# Comparing minibinder variants against a bacterial four helix bundle protein

The target is a four helix bundle protein from bacteria.

Target sequence: MSGKRFEEMEVWQMAQDIAFSVYSDFKEVRDYGFCDQIKRAAVSVSNNVAEGAERQTPADFARFLDIAKGSCGEVRSMYYLAVKLGFVEPSIAELRCAHCESISKQLAGFAKYLRK

Starting binder sequence: MTLEETIEKLEEELDELIGIEEANQFWLRAYPDDEEASAEHRKEIAELTVKIAEYEAALKILRALAQ

Folding the sequences together gives this model.
Amino acid sequence: MSGKRFEEMEVWQMAQDIAFSVYSDFKEVRDYGFCDQIKRAAVSVSNNVAEGAERQTPADFARFLDIAKGSCGEVRSMYYLAVKLGFVEPSIAELRCAHCESISKQLAGFAKYLRK
Amino acid sequence: MTLEETIEKLEEELDELIGIEEANQFWLRAYPDDEEASAEHRKEIAELTVKIAEYEAALKILRALAQ
């Protein structure tokens, strides 16, 4: 009876979109260590949401949403640094950081519900 | 608190409510045969839908004032 659960979650879809944006924004950046790290962080947001949704208990699910939230903060932190290093335009970084903040708050609300 | 700070705070609260609403939708989809739980989730979704609309309306007004 269960369908595909995490694919239907809006916050997972938003996390996939931010990961795509990271790959696009850093496509021409030649600092491969920086790019590898921010891409890993971005992919981890949606992957931890998906993994949490496959867990058996609400407590486990919430724990994975906390991990996803942490990865989302890492992405936002790295965009601030990317601006200072000249890797990304400030206006683009501002947009991406706003998306990360929205994802982070939605994850927090979801996790709060799971823990009630 | 400035107008900009108020908008940001309401945006944060709105996003939290959206996350809570999505969690209710998730359980409703995942366990459709639990009639008692489904009724509770539908009730919470109905309440959250109203509250989300109120936040959206307030933000529309505040954003217009900020321009």
């Amino acid at each position: 009876m269960s369908g595909k659960r995490f694919e239907e979650m809006e916050v997972w879809q938003m996390a996939q979109d931010i990961a795509f944006s990271v790959y696009s924004d850093f496509k021409e950046v030649r600092d491969y260590g920086f790019c590898d790290q921010i891409k890993r962080a971005a992919v981890s947001v949606s992957n931890n949401v998906a993994e949490g949704a496959e867990r058996q208990t609400p407590a486990d699910f919430a724990r994975f949403l906390d991990i996803a939230k942490g990865s989302c903060g890492e992405v936002r932190s790295m965009y601030y640094l990317a601006v200072k290093l000249g890797f990304v335009e400030p206006s683009i970084a501002e947009l991406r950081c706003a998306h990360c903040e929205s994802i982070s708050k939605q994850l927090a609300g979801f996790a709060k519900y799971l823990r009630k | 608190m400035t107008l900009e700070e108020t908008i940001e705070k309401l945006e944060e609260e709105l996003d939290e409510l959206i996350g809570i609403e999505e969690a209710n939708q998730f359980w409703l989809r995942a366990y459709p045969d639990d009639e008692e739980a489904s009724a509770e989730h539908r009730k919470e979704i109905a309440e959250l839908t109203v509250k989300i609309a109120e936040y959206e309306a307030a933000l529309k007004i505040l954003r217009a004032l900020a321009q």

All structures and binding effects described here are computed predictions rather than measurements.

## E16H

Binder E16 forms a salt bridge with target K112. What happens when histidine takes its place?

Prediction: The modelled interaction gets weaker. H16 rests against target A108, G109 and K112, but these contacts probably do not make up for the lost charge pair. The starting design remains the parent sequence, which is replaced only when a design ranks higher.

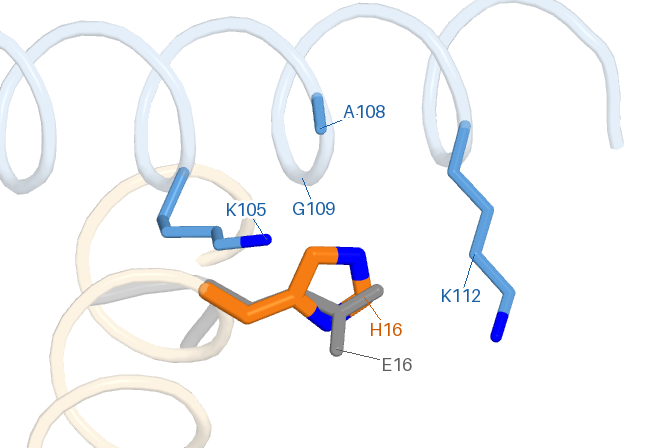
E16H is shown with the old side chain in gray, the new one in orange, and target K105, A108, G109 and K112 in blue. These views use one predicted model apiece and draw its polar contacts as dashes; the text goes by what most predictions agree on, which may be fewer bonds.

## E12D+E22Q

Binder E12 touches target K105, while binder E22 lies against target M9 and F110, near the negative charge of target E10. How does E12D+E22Q fare?

Prediction: This design ranks higher and becomes the parent sequence. D12 still touches target K105. Q22 contacts target E10, V11 and F110 and hydrogen-bonds to the target's Q106 and V11 backbone. Trading a repelled charge for hydrogen bonds may help, but neither substitution can be credited alone.

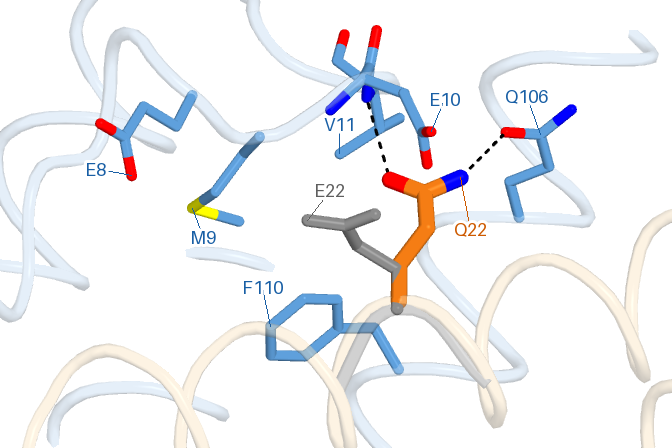
E22Q is shown with target M9, E10, V11, Q106 and F110.

## G19W+H41K

Binder G19 only grazes target Q106, G109 and F110, and H41, on the binder's second helix, hydrogen-bonds to target Y113. What does G19W+H41K do?

Prediction: The pair is predicted to impair binding severely. No reliable bound arrangement emerges. Tryptophan may be too bulky for the space at glycine, although the loss of the histidine could also matter.

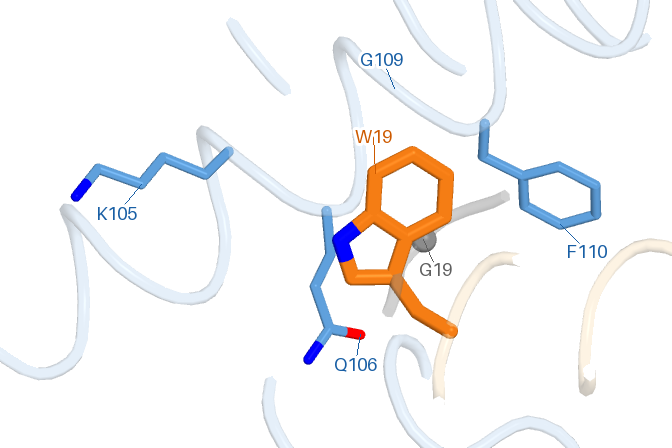
G19W is shown with target K105, Q106, G109 and F110.

## Q22N

Binder Q22 hydrogen-bonds to target Q106 and the backbone of target V11. What follows from shortening it to asparagine?

Prediction: The design is a poorer predicted binder. N22 touches only target F110, and binder F26 loses contact with target A53. The amide is the same, but one carbon less apparently leaves it short of its hydrogen-bond partners.

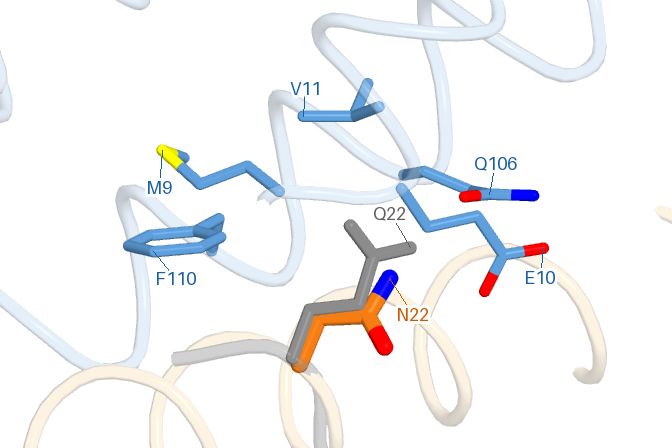
Q22N is shown with target E10, V11, Q106 and F110.

## A23V

A23, on the binder's first helix, sits against target F110 and Y113. How does valine compare?

Prediction: The modelled interaction gets much weaker. V23 keeps both contacts and adds target L114, but target Y113 loses its contact with binder W27 and its hydrogen bond with binder H41. The branched side chain probably disturbs a close fit around that tyrosine.

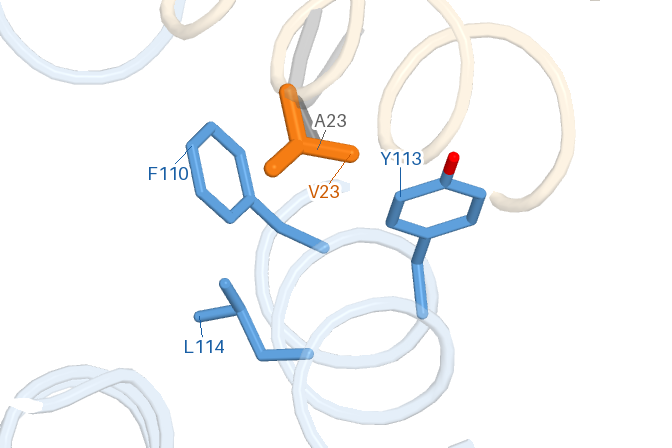
A23V is shown with target F110, Y113 and L114.

## A23I

What if binder A23, beside the rings of target F110 and Y113, becomes isoleucine?

Prediction: This design ranks far lower than the parent sequence. The binder cannot be placed with confidence. As with valine, the likely problem is a lack of room, even for a side chain whose hydrophobic character suits its neighbours.

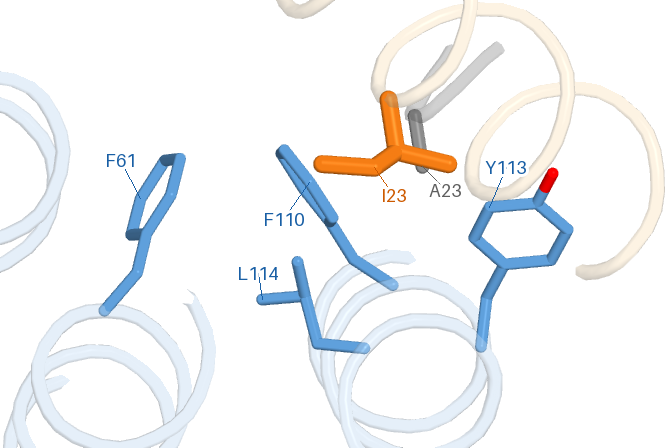
A23I is shown with target F61, F110, Y113 and L114.

## I20A+F26L

Binder I20 meets target G109 and Y113, and binder F26 nestles among target K4, M9, A53, F61 and F110. What is the effect of I20A+F26L?

Prediction: The result is a much poorer predicted binder, with no dependable model of the complex. Both substitutions shrink hydrophobic side chains, which plausibly reduces the buried surface, but this design cannot separate their effects.

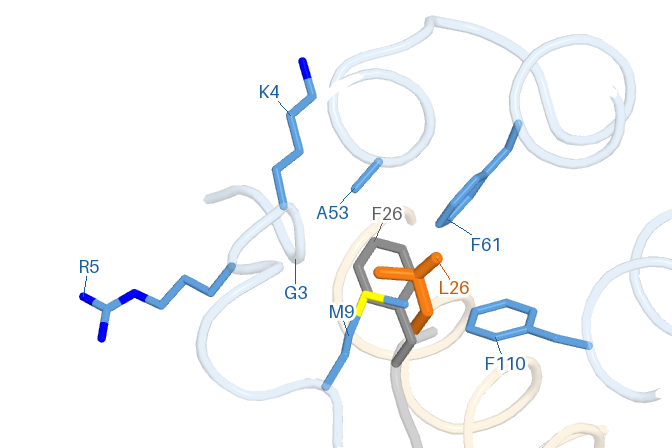
F26L is shown with target K4, M9, A53, F61 and F110.

## G19L

With no side chain, binder G19 makes only slight contact with target Q106, G109 and F110. How does leucine fare here?

Prediction: The substitution is predicted to impair binding. L19 presses against those residues and target Y113, but the binder shifts. Binder D12 leaves target K105, and binder D15 loses its hydrogen bond to target S102 and approaches the like charge of target E10. Glycine seems to allow a close approach that larger residues prevent.

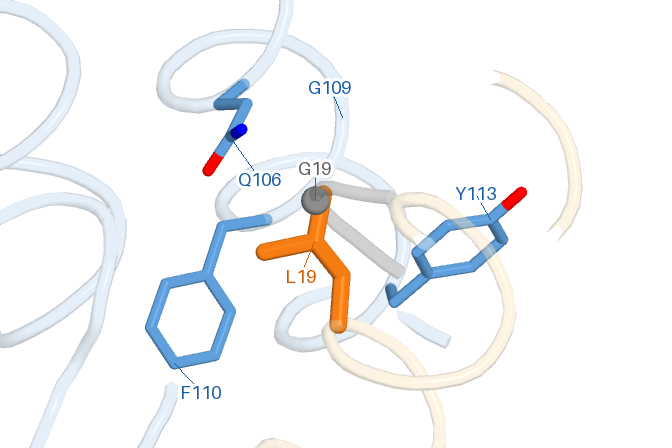
G19L is shown with target Q106, G109, F110 and Y113.

## E8Y

Binder E8 lies near target E101, and both are negatively charged. What does tyrosine at this binder position change?

Prediction: The design ranks about the same, so the parent sequence keeps E8. Y8 touches and hydrogen-bonds to target E101, but binder D12 now lies near that same negative charge. The effects may cancel, or this position may simply contribute little.

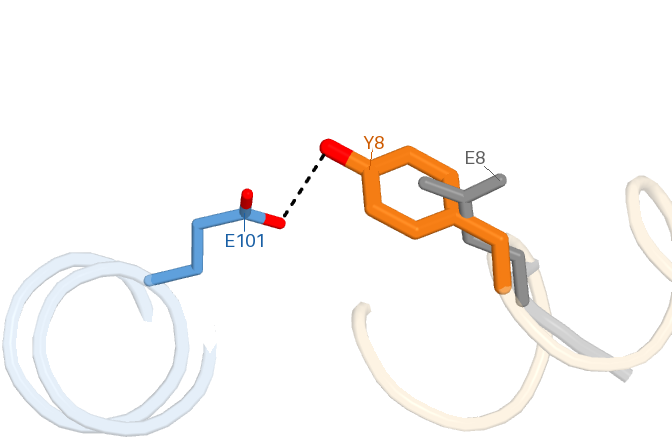
E8Y is shown with target E101.

## Q22M

Binder Q22 combines contacts to target E10, V11 and F110 with hydrogen bonds to the target's Q106 and V11 backbone. How does methionine compare?

Prediction: The modelled interaction gets weaker. M22 touches target V11 and F110 but makes neither hydrogen bond. The binder shifts, gaining salt bridges to target K4 and K105 while losing the hydrogen bond from binder N24 to target Y113. Position 22 appears to need a polar tip as well as length.

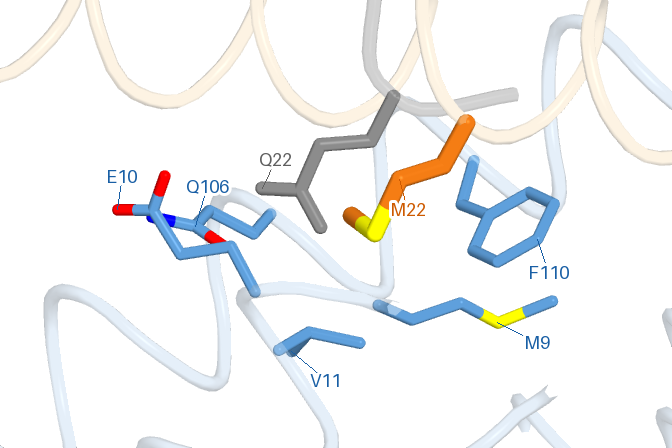
Q22M is shown with target E10, V11, Q106 and F110.

## E21R

Binder E21 sits close to another acidic residue, target E10. What happens when arginine reverses the charge on the binder side?

Prediction: E21R is predicted to improve binding and joins E12D+E22Q in the parent sequence. R21 makes no consistent contact with the target, so the benefit probably comes from removing repulsion, perhaps helped by longer-range attraction.

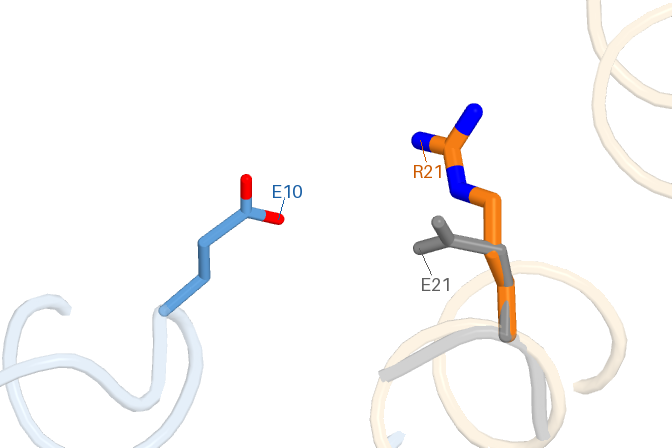
E21R is shown with target E10.

## Q22E

Binder Q22 now hydrogen-bonds to target Q106 and the backbone of target E10 and V11. What does a return to glutamate do?

Prediction: Modelled binding is essentially unchanged, and Q22 stays. E22 lacks the bond to target Q106 but keeps the backbone bonds and touches target M9, E10, V11 and F110. At least alongside binder R21, reaching that backbone seems to matter more than being neutral.

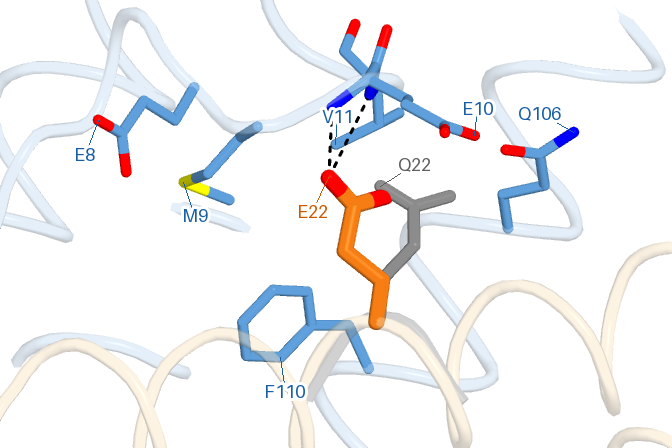
Q22E is shown with target M9, E10, V11, Q106 and F110.

## Y31D

Y31, in a binder loop, just brushes target K4. How does aspartate fare in its place?

Prediction: The design ranks about level with the parent sequence and is not carried forward. D31 has no lasting target contact, although binder Q22 gains one with target V11. This loop position probably lies too far out to contribute much.

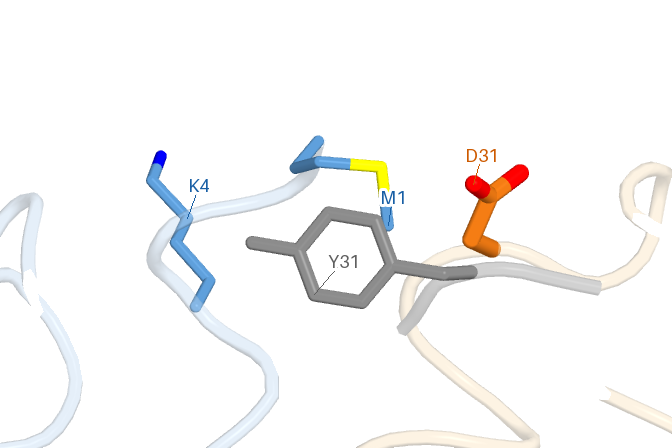
Y31D is shown with target M1 and K4.

## F26L

The ring of binder F26 contacts target K4, M9, A53, F61 and F110. What does F26L do on its own?

Prediction: The modelled interaction gets far weaker. L26 no longer reaches target A53 or F110, and binder N24 loses its hydrogen bond to target Y113. Leucine is hydrophobic too, but it apparently cannot fill this site as a broad aromatic ring does.

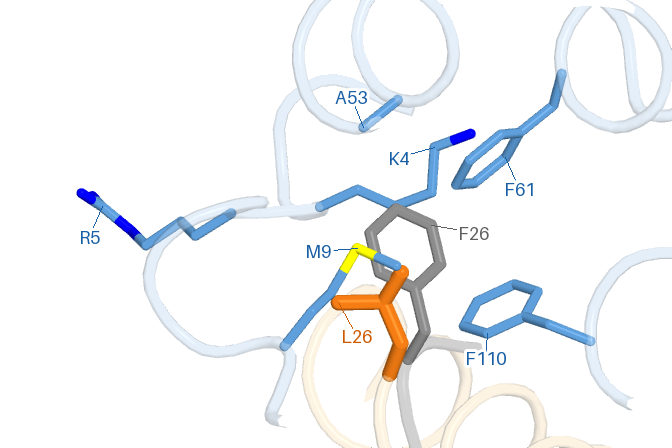
F26L is shown with target K4, M9, A53, F61 and F110.

## W27L

Binder W27 leans on target Y113. What is the effect of leucine here?

Prediction: The design is a better predicted binder, and W27L enters the parent sequence. L27 contacts both Y113 and L114 of the target, although binder F26 loses touch with target M9. Leucine may fit this hydrophobic stretch of target helix more snugly than the large, rigid tryptophan.

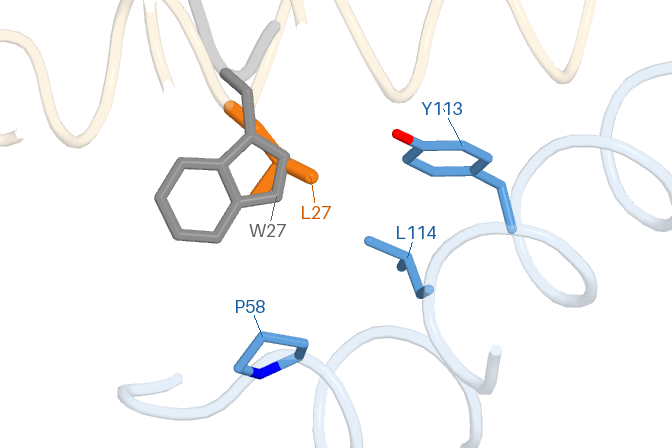
W27L is shown with target P58, Y113 and L114.

## F26M

Binder F26 now rests against target A53, F61 and F110. What happens with methionine instead?

Prediction: F26M is predicted to impair binding greatly. M26 touches target K4, F61 and F110 but misses A53, as leucine does. Binder D12 also loses a salt bridge to target K105, and binder L27 parts from target L114. A flexible chain seems a poor match for a space that suits a ring.

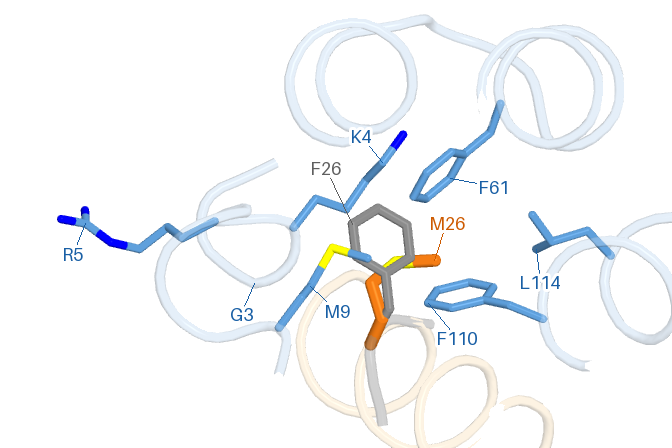
F26M is shown with target K4, M9, F61, F110 and L114.

## A23N+L27V

Binder A23 touches target F110 and Y113, and binder L27, one helical turn along, touches target Y113 and L114. How does A23N+L27V compare?

Prediction: It ranks far lower, and its position on the target is uncertain. Asparagine may force a polar group into a tight hydrophobic space, and valine may lack leucine's reach, but the share of each is unknown.

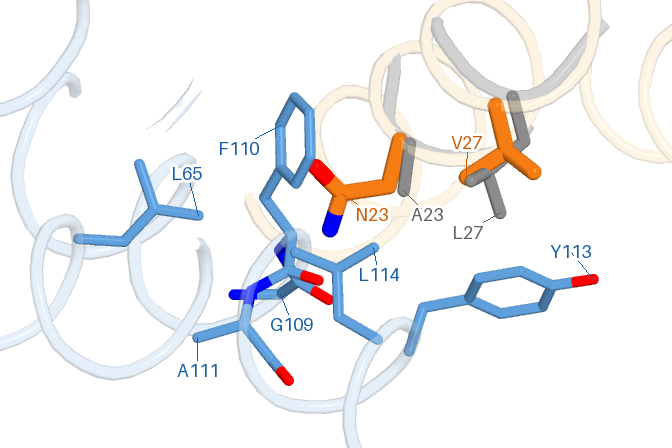
A23N+L27V is laid onto the pose of the parent sequence, with target F110, Y113 and L114 among the residues drawn.

## A23L

What does leucine do in place of binder A23, whose methyl group meets target F110 and Y113?

Prediction: This is a much poorer predicted binder, and the parent sequence stands. No convincing complex forms in the model. Leucine branches farther from the backbone than valine or isoleucine, so size itself is the likeliest shared problem.

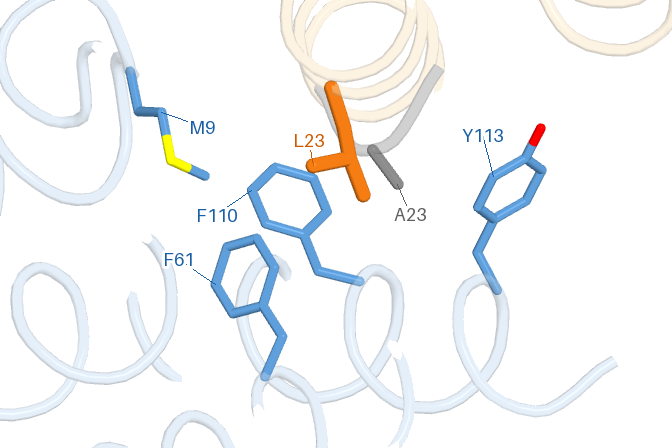
A23L is shown with target M9, F61, F110 and Y113.

## E12D+E21R+E22Q+W27L

The best design overall carries E12D+E21R+E22Q+W27L. It ranks far higher than the starting design, and its interface is predicted with confidence.

Final binder sequence: MTLEETIEKLEDELDELIGIRQANQFLLRAYPDDEEASAEHRKEIAELTVKIAEYEAALKILRALAQ

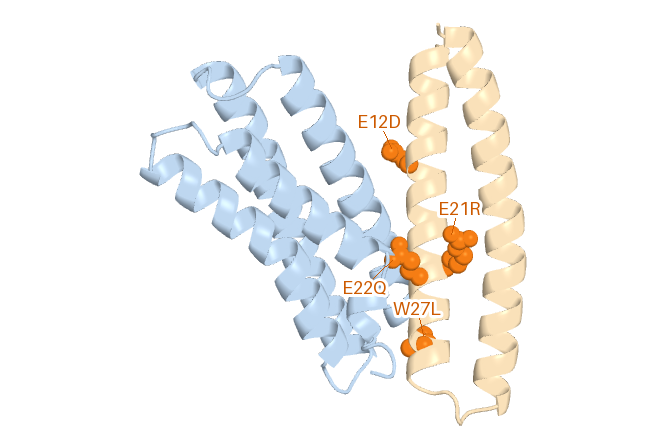
The whole final complex is shown with the target in pale blue, the binder in pale orange, and the side chains that differ from the start as orange spheres.

## What does this target want from a binder?

The predictions favor a binder helix fitted closely to the hydrophobic surface formed by target A53, F61, F110, Y113 and L114. On the binder, that means phenylalanine at 26, leucine over tryptophan at 27, and very small residues at 19 and 23, namely glycine and alanine. Binder I20 adds contact with target G109 and Y113, though its contribution is never tested alone.

Around this core, the predictions favor a polar side chain at binder position 22 long enough to reach the backbone of target E10 and V11. Glutamine serves, as does glutamate alongside binder R21. They also favor glutamate at binder position 16, paired with target K112, and arginine over glutamate at 21, near target E10. The final model further links binder D12 to target K105, binder D15 to target S102 and Q106, binder N24 to target Y113 and binder R29 to target E8, but no design isolates their value.

The changes to avoid, according to the predictions, are added bulk at binder positions 19 and 23, loss of the ring at 26, a short or nonpolar side chain at 22, and loss of the salt bridge at 16.